Biochemist: The target is a PAS domain-containing protein from Sphingomonadales, possibly just one domain of it.

Target sequence: MRPTEPLPLHHSWPLHDLHQHLASATLDDHTARDDEALAERGLGLWHCDLGDNSLSWTSGVYDLFGIERDMVVPRDLAVSLYAPDSREAMERLRAYAIRHRRGFTLDVEIRPLDGGDCTMRLITAPILKGAQVIALHGVKQFLPRGSAASRGLDPTIFVLP

Starting minibinder: SERRAKSGLSVRDVEKLLRPHLRRARGTPEAPAAEAQAAEVLRYFFAEELTDEEIAEIIRELR

The predicted pose of the binder on its target:
């Protein structure tokens, strides 16, 4: 089986377009701007500045990783919580997306600090200044075990040469 | 001397991040899994600086 190319995402997409990229839920504009409502749905928004890899997260992302809210999270800490195979696939796909100015969707296994395992959908879109990708942003979504979407995605399928 | 990951984080920095989570897990069925994950985080950051024995000792002190 050949790796599937990442699904194209918009160069940037505002928070109110989020529902167009979710497989399992309708998300209205009001809910998309409500941090607590997003977190209750297992959703979080994230941003990574590529100049220094600093992260910005909404509450749902903290909940996914089992990290106390409002803590400044070094990117390396977040990466350390990915299962090793998911980490490798994510880093390769992230590098590809930056190089080619593409968005991507990847389902990954993470191991939250408070224990256990969960499947997370990582939706990533580049933010451009001219031709340069200067940041990445997107959605991290909790996927319940047995979700049809999570069963159809193998992280290695989305990794391109 | 103080040991540091390549990212610049010291062992103390990572301990500060891990301690509240281990304390929250203490006494629950999830405690062994939380401790195992904390050890994996320490290995991720400090594989070249800490032995497995030192990591285990850190986890014992934090829980």
């Amino acid at each position: 089986m050949r790796p599937t190319e990442p699904l194209p995402l918009h160069h940037s997409w505002p928070l109110h377009d989020l529902h167009q990229h979710l497989a399992s839920a309708t998300l209205d504009d009001h809910t998309a701007r409500d941090d607590e409502a997003l977190a209750e749905r297992g959703l979080g928004l994230w941003h990574c500045d590529l100049g220094d890899n600093s992260l910005s997260w909404t509450s749902g992302v903290y909940d996914l990783f089992g990290i106390e809210r409002d803590m400044v999270v070094p990117r390396d800490l977040a990466v350390s919580l990915y299962a090793p195979d998911s980490r490798e696939a994510m880093e390769r796909l992230r590098a590809y997306a930056i190089r080619h100015r593409r968005g991507f969707t990847l389902d990954v296994e993470i191991r939250p600090l408070d224990g256990g395992d969960c499947t997370m959908r990582l939706i990533t879109a580049p933010i451009l200044k001219g031709a340069q990708v200067i940041a990445l942003h997107g959605v991290k979504q909790f996927l319940p075990r047995g979700s049809a979407a999570s069963r159809g995605l193998d992280p290695t399928i989305f990794v391109l040469p | 001397s103080e040991r540091r990951a390549k990212s610049g984080l010291s062992v103390r920095d990572v301990e500060k991040l891990l301690r509240p989570h281990l304390r929250r897990a203490r006494g629950t069925p999830e405690a062994p899994a939380a401790e195992a994950q904390a050890a994996e985080v320490l290995r991720y950051f400090f594989a070249e600086e800490l032995t497995d024995e030192e990591i285990a000792e850190i986890i014992r002190e934090l829980r």

What is the site like?

Structural biologist: The target offers a hydrophobic patch at Met71, Pro74 and Leu77, polar helical residues Asp76, Ser80 and Arg87, and a loop from Arg111 to Gly116. The binder has 63 residues; every higher number here belongs to the target. All structures and binding effects are computed predictions, with no experimental measurements behind them.

Biochemist: What happens with binder mutations histidine 21 to arginine and glutamate 40 to aspartate?

Structural biologist: His21, in helix 1, hydrogen-bonds to the Gly66 and Glu68 backbone and touches Ile67 and Leu113; Glu40, in helix 2, has no steady partner. Predicted binding is greatly reduced, so the start remains the running best. No reliable pose emerges, and neither mutation can be blamed alone.

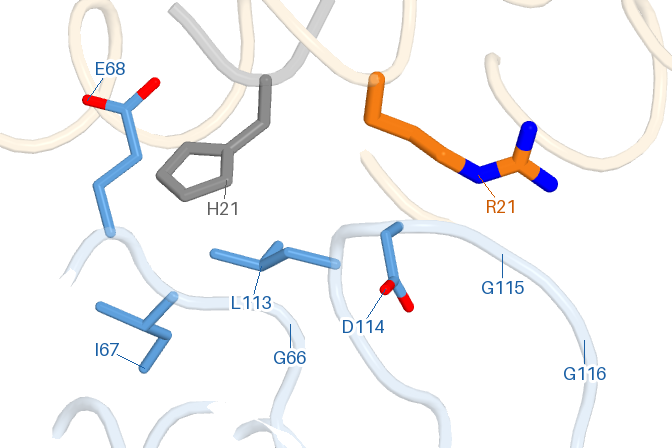
Histidine 21 to arginine near target Gly66, Glu68 and Leu113, with the old side chain gray, the new orange and target residues blue. Throughout, dashed lines are the polar contacts of just the one model drawn; only those that persist from model to model count as bonds in the text.

Biochemist: And alanine 33 to leucine with tyrosine 44 to glutamine?

Structural biologist: In helix 2, Ala33 grazes Gly115, while Tyr44 lies against Ser80 and Arg87. The predicted loss is large. The binder's placement becomes uncertain, perhaps because glutamine cannot replace the ring's broad packing surface.

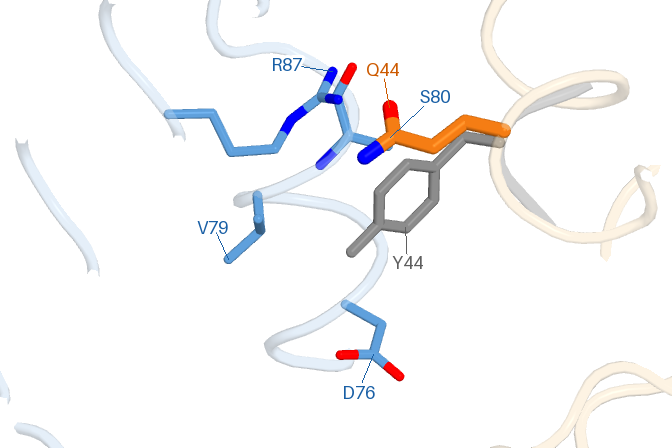
Tyrosine 44 to glutamine beside target Ser80 and Arg87.

Biochemist: What about leucine 9 to glutamate and phenylalanine 45 to leucine?

Structural biologist: Leu9, in a loop, touches Pro74; Phe45, in helix 2, meets Asp76 and Leu77. Predicted binding is improved, making this the running best. Both new residues keep those partners, and binder Leu18 gains contact with Leu113. Glu9 puts a negative charge near Asp76, so a better fit of the smaller Leu45 is plausible, though not isolated.

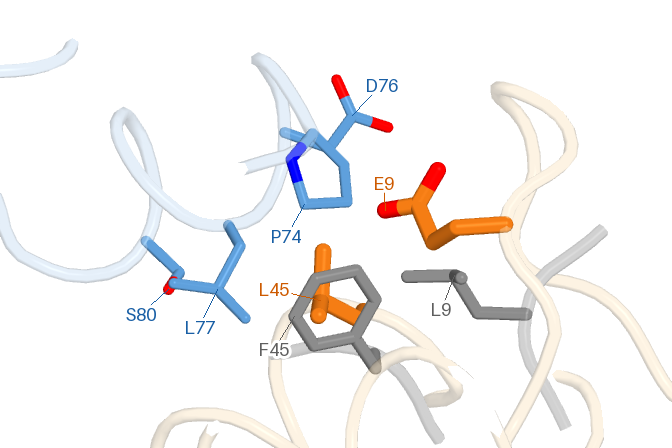
Phenylalanine 45 to leucine and leucine 9 to glutamate, with target Pro74, Asp76 and Leu77.

Biochemist: From there, leucine 17 to lysine and glutamine 37 to methionine?

Structural biologist: Leu17, in helix 1, nestles against Met71, Val73, Pro74 and Leu77. Gln37, in helix 2, hydrogen-bonds to the Arg111 backbone and touches Leu113. The pair is predicted to be severely damaging, with no dependable pose. Charge in a hydrophobic patch and the loss of a hydrogen-bonding amide could both contribute.

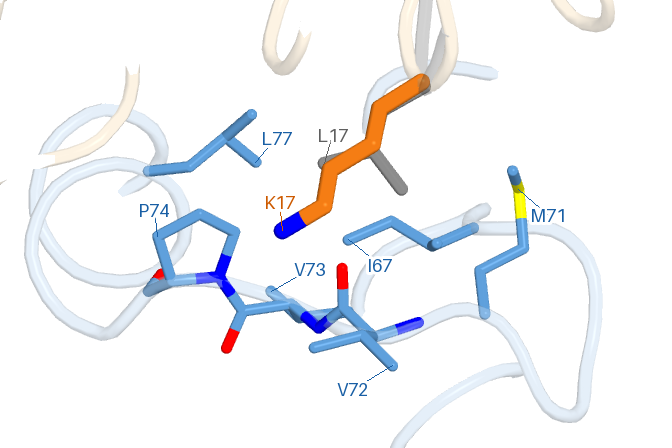
Leucine 17 to lysine among target Met71, Val73, Pro74 and Leu77.

Biochemist: Glutamate 9 to arginine, with leucine 18 to isoleucine?

Structural biologist: Glu9 touches Pro74 near Asp76, and Leu18, in helix 1, rests on Leu113. Predicted binding is reduced. Arg9 keeps Pro74 and forms a salt bridge with Asp76, but Ile18 only brushes Leu113, so poorer packing may outweigh the charge pairing.

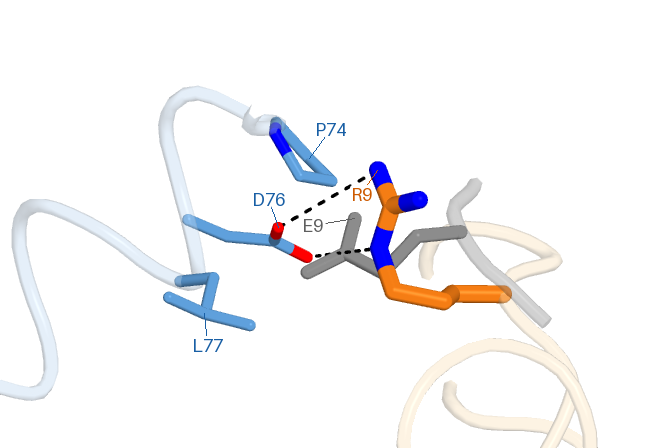
Glutamate 9 to arginine beside target Pro74 and Asp76.

Biochemist: How about proline 20 to lysine and valine 41 to isoleucine?

Structural biologist: Pro20, in helix 1, scarcely reaches Glu68; Val41, in helix 2, contacts Leu77. There is a large predicted loss. Lys20 forms a salt bridge with Glu68, as does Glu40 with Arg111, and Ile41 meets Ser80 instead. Target Leu113 gains Leu17 and a backbone hydrogen bond from Arg24, but loses Leu18. These contacts do not readily explain the result.

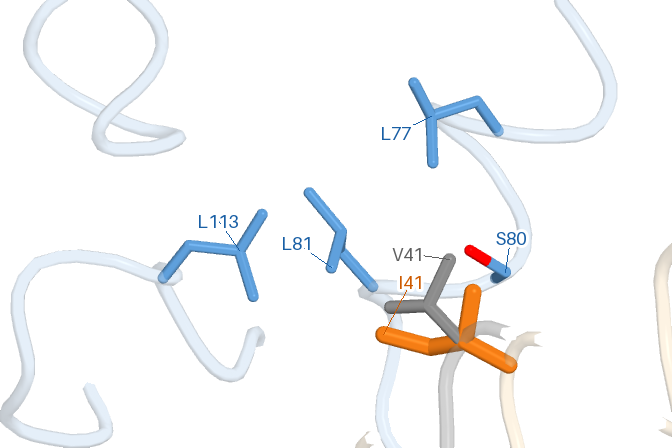
Valine 41 to isoleucine near target Leu77 and Ser80.

Biochemist: Valine 14 to alanine, together with leucine 17 to lysine?

Structural biologist: Val14, in helix 1, touches Leu77, part of the patch that Leu17 covers. Predicted binding is sharply reduced, and the complex is poorly defined. Both mutations probably strip hydrophobic packing from the same surface.

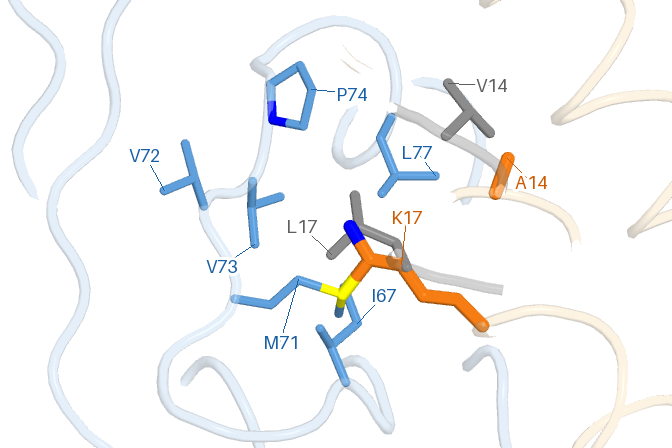
Leucine 17 to lysine and valine 14 to alanine, with target Met71 and Leu77.

Biochemist: What of serine 7 to asparagine and tyrosine 44 to glutamate?

Structural biologist: Ser7, in a loop, hydrogen-bonds to Asp76; Tyr44 covers Ser80 and Arg87. This is predicted to be very damaging. Asn7 retains the hydrogen bond and Glu44 forms a salt bridge with Arg87, suggesting that a charge pair is a poor substitute for the ring's packing.

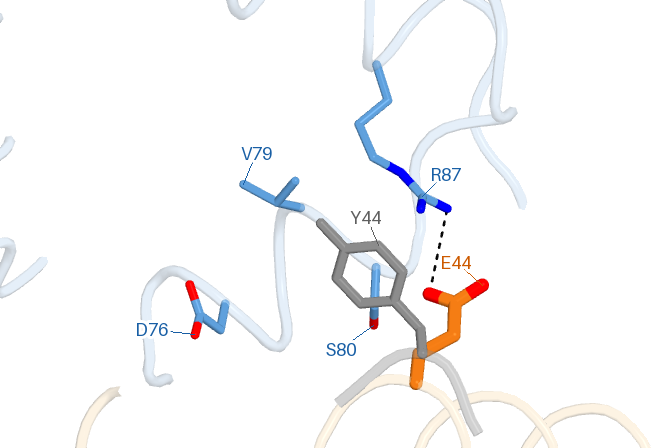
Tyrosine 44 to glutamate beside target Ser80 and Arg87.

Biochemist: Proline 20 to tyrosine and valine 41 to phenylalanine?

Structural biologist: Pro20 skims Glu68, and Val41 sits against Leu77. The design shows a large predicted loss and cannot be placed reliably. A ring may crowd position 41, although Tyr20 could also matter.

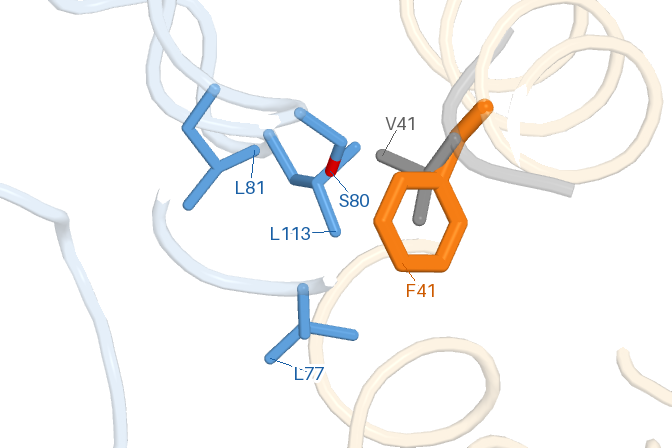
Valine 41 to phenylalanine near target Leu77, Ser80 and Leu81.

Biochemist: And glutamine 37 to methionine with leucine 45 to phenylalanine?

Structural biologist: Gln37 bonds to the Arg111 backbone, while Leu45 contacts Asp76 and Leu77. Predicted binding is greatly reduced. Phe45 keeps those partners, but Met37 only grazes Leu81 and Arg111 through Leu113, and Leu18 leaves Leu113. Methionine's lack of an amide is a likely cause, with Phe45 possibly adding to it.

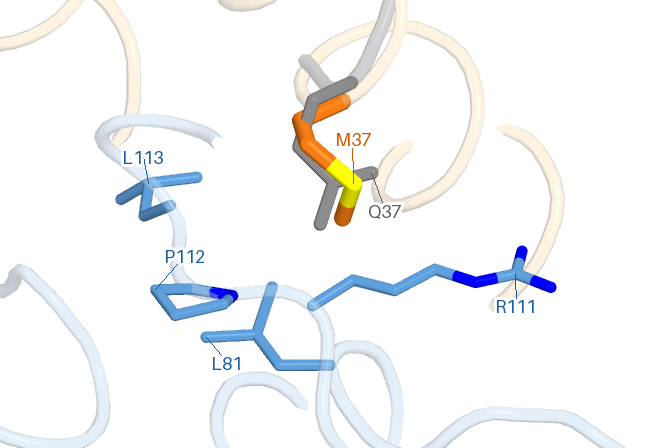
Glutamine 37 to methionine beside target Arg111, Pro112 and Leu113.

Biochemist: Glutamine 37 to alanine, plus tyrosine 44 to tryptophan?

Structural biologist: Gln37 holds the target loop at Arg111, and Tyr44 meets Ser80 and Arg87. A large loss is predicted, without a trustworthy pose. Alanine cannot make the side-chain hydrogen bond, so whether tryptophan alone would fit remains open.

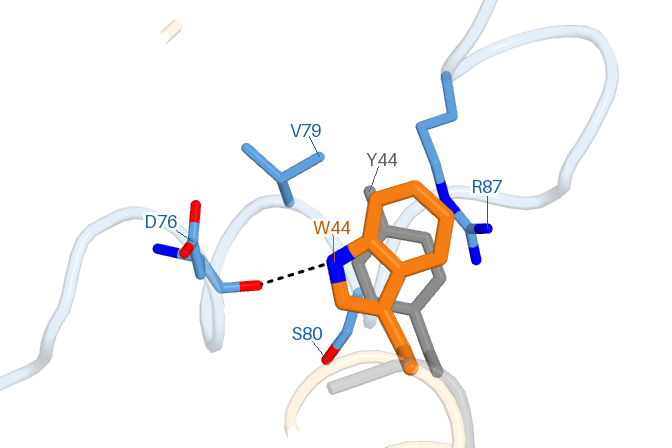
Tyrosine 44 to tryptophan near target Val79, Ser80 and Arg87.

Biochemist: What if glutamine 37 to alanine comes with leucine 45 to serine?

Structural biologist: Gln37 contacts Arg111 and Leu113; Leu45 contacts Asp76 and Leu77. The combination is predicted to be highly damaging and leaves the binding mode uncertain. Shortening both side chains probably removes support at separate points along helix 2.

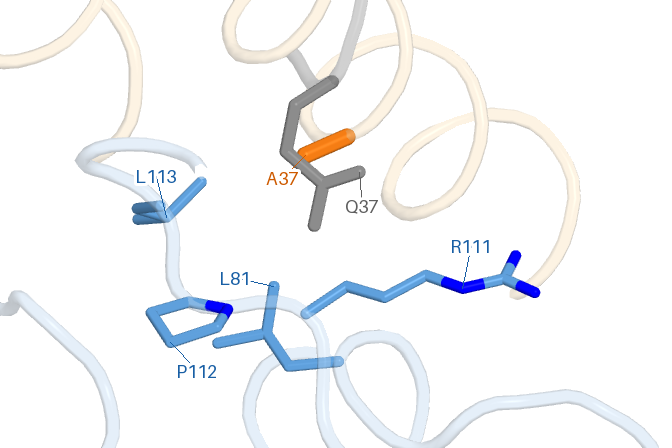
Glutamine 37 to alanine beside target Arg111 and Leu113.

Biochemist: Leucine 18 to tryptophan and histidine 21 to asparagine?

Structural biologist: Both touch Leu113 in the running best, where His21 also hydrogen-bonds to that residue's backbone and meets Asp114. Predicted binding is strongly reduced, with no convincing placement. Tryptophan may be too bulky, or asparagine may cover too little of the loop.

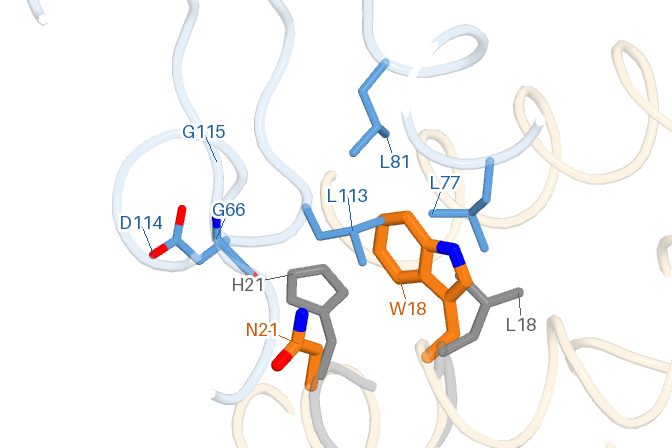
Histidine 21 to asparagine and leucine 18 to tryptophan, with target Leu113 and Asp114.

Biochemist: How do leucine 18 to tyrosine and valine 41 to histidine fare?

Structural biologist: Leu18 and Val41 lean on Leu113 and Leu77, respectively. The predicted loss is large, and no clear pose results. Those target leucines may prefer compact aliphatic neighbours to rings bearing polar groups.

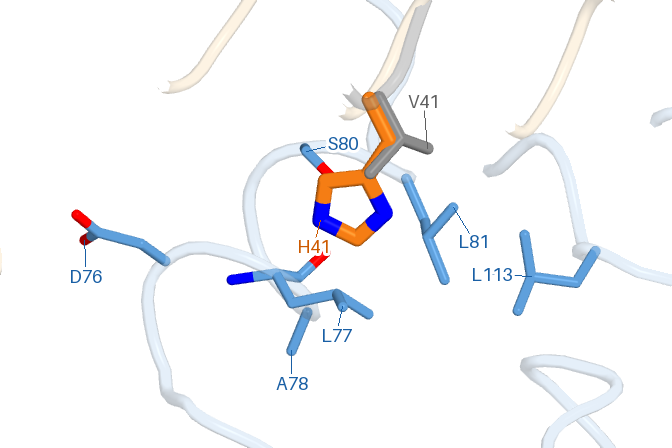
Valine 41 to histidine near target Leu77, Ser80 and Leu81.

Biochemist: Glutamate 9 to aspartate, with leucine 17 to phenylalanine?

Structural biologist: Glu9 touches Pro74, and Leu17 spans the patch from Met71 to Leu77. This design is predicted to be damaging. Phe17 additionally reaches Ile67 and Val72, but the binder shifts, Asp9 has no stable partner, and Ser7 loses its hydrogen bond to Asp76. Accommodating the ring may cost the binder loop its hold.

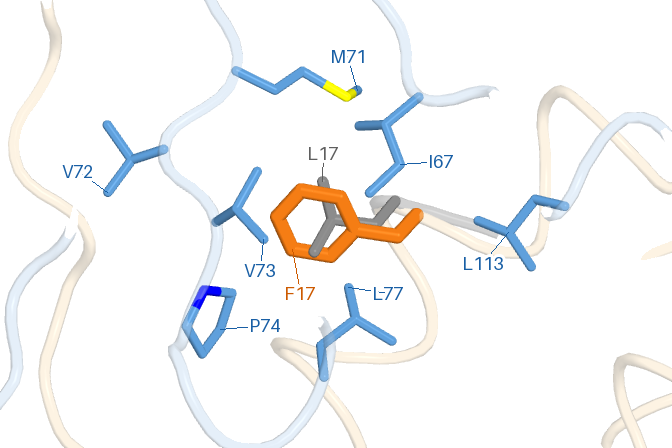
Leucine 17 to phenylalanine among target Ile67, Met71, Val72 and Leu77.

Biochemist: Serine 7 to asparagine and histidine 21 to isoleucine?

Structural biologist: Ser7 hydrogen-bonds to Asp76, and His21 to the Leu113 backbone. Predicted binding is essentially unchanged, so the running best stays. Asn7 preserves its bond, while Ile21 rests against Leu113 and Asp114 without one, suggesting that the histidine's hydrogen bond is dispensable.

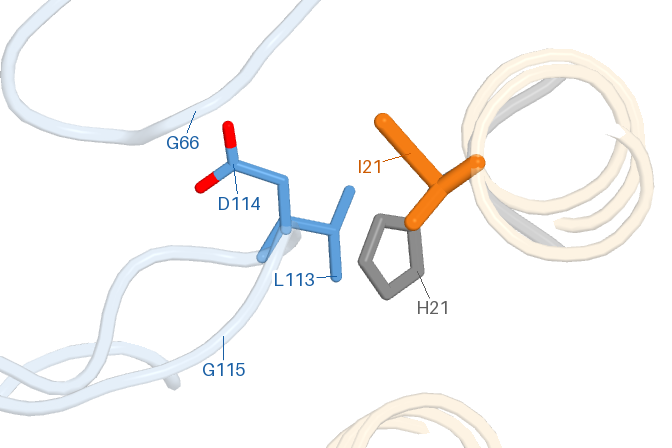
Histidine 21 to isoleucine beside target Leu113 and Asp114.

Biochemist: What about glutamate 9 to leucine and histidine 21 to arginine?

Structural biologist: Glu9 sits on Pro74 near Asp76; His21 contacts Leu113 and Asp114. There is a large predicted gain, and this becomes the running best. Leu9 touches Pro74 and Leu77, and Arg21 lies along Asp114 and Gly115. Ser7 gains Pro74, Leu17 replaces Leu18 against Leu113, and Gln37 adds a hydrogen bond to the Pro112 backbone. Relief of charge repulsion and better loop packing may both help. The earlier loss with Arg21 may therefore reflect Asp40 or the different background.

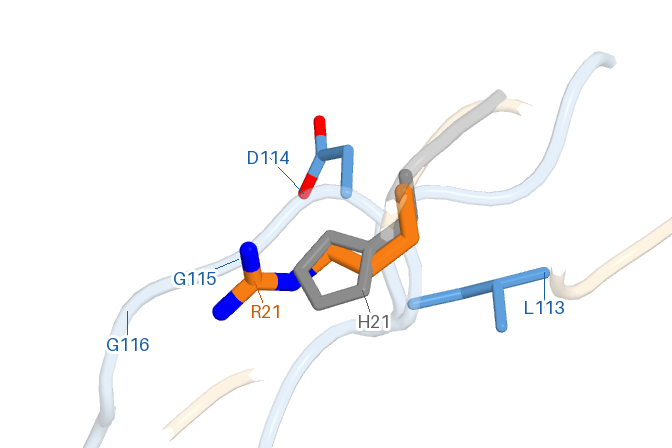
Histidine 21 to arginine beside target Asp114 and Gly115.

Biochemist: From that design, leucine 17 to isoleucine and valine 41 to leucine?

Structural biologist: Leu17 now touches Met71, Leu77 and Leu113, and Val41 touches Ser80. Predicted binding is reduced. Leu41 keeps Ser80, but Ile17 loses Leu77, Arg21 loses Gly115, and Gln37 no longer packs against Arg111. Shape seems to matter even among similar hydrophobic side chains.

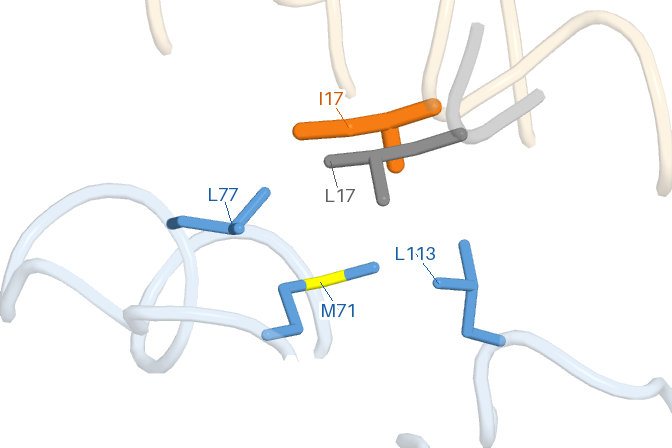
Leucine 17 to isoleucine among target Met71, Leu77 and Leu113.

Biochemist: And leucine 17 to lysine with tyrosine 44 to glutamine?

Structural biologist: Leu17 has those same hydrophobic partners, while Tyr44 covers Asp76, Val79, Ser80 and Arg87. The pair is predicted to be severely damaging. No pose is well supported, probably because both helices give up packing surface.

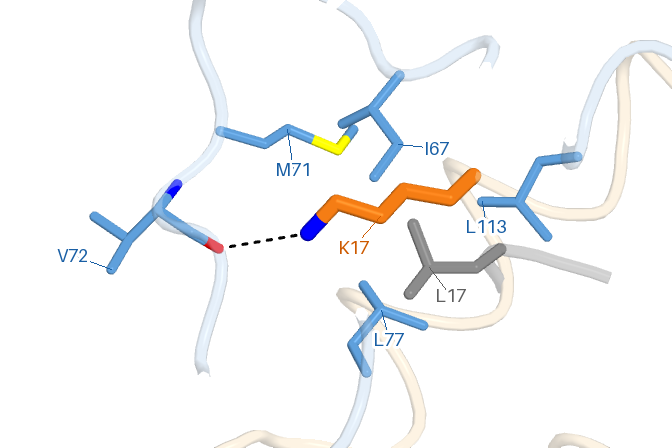
Leucine 17 to lysine near target Met71, Leu77 and Leu113.

Biochemist: Which design ranks best overall?

Structural biologist: The one combining Leu9, Arg21 and Leu45. It differs from the start by histidine 21 to arginine and phenylalanine 45 to leucine, with greatly improved predicted binding and a confidently modelled interface.

Its sequence: SERRAKSGLSVRDVEKLLRPRLRRARGTPEAPAAEAQAAEVLRYLFAEELTDEEIAEIIRELR

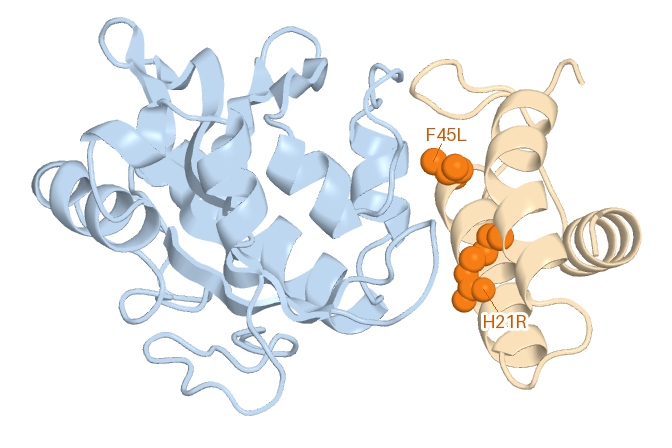
The whole final complex, with the target pale blue, the binder pale orange and side chains differing from the start as orange spheres.

Biochemist: So what does this target want from a binder?

Structural biologist: The predictions favor leucines at binder positions 9, 17 and 45 around target Leu77, a compact Val41 against Ser80, and Tyr44 spread across Asp76, Val79, Ser80 and Arg87. At the target loop, they favor the Gln37 amide bonding to the Arg111 and Pro112 backbone, with Arg21 along Asp114 and Gly115. A small polar residue at position 7 bonds to Asp76, and Glu40 pairs with Arg87 in the best model.

Because the mutations come in pairs, individual preferences are inferences. Still, the predictions argue against charge at 17, losing the amide at 37, replacing the ring at 44 with a flexible polar chain, and adding bulk at 18 or 41. They favor keeping well-fitted packing over trading it for an extra salt bridge.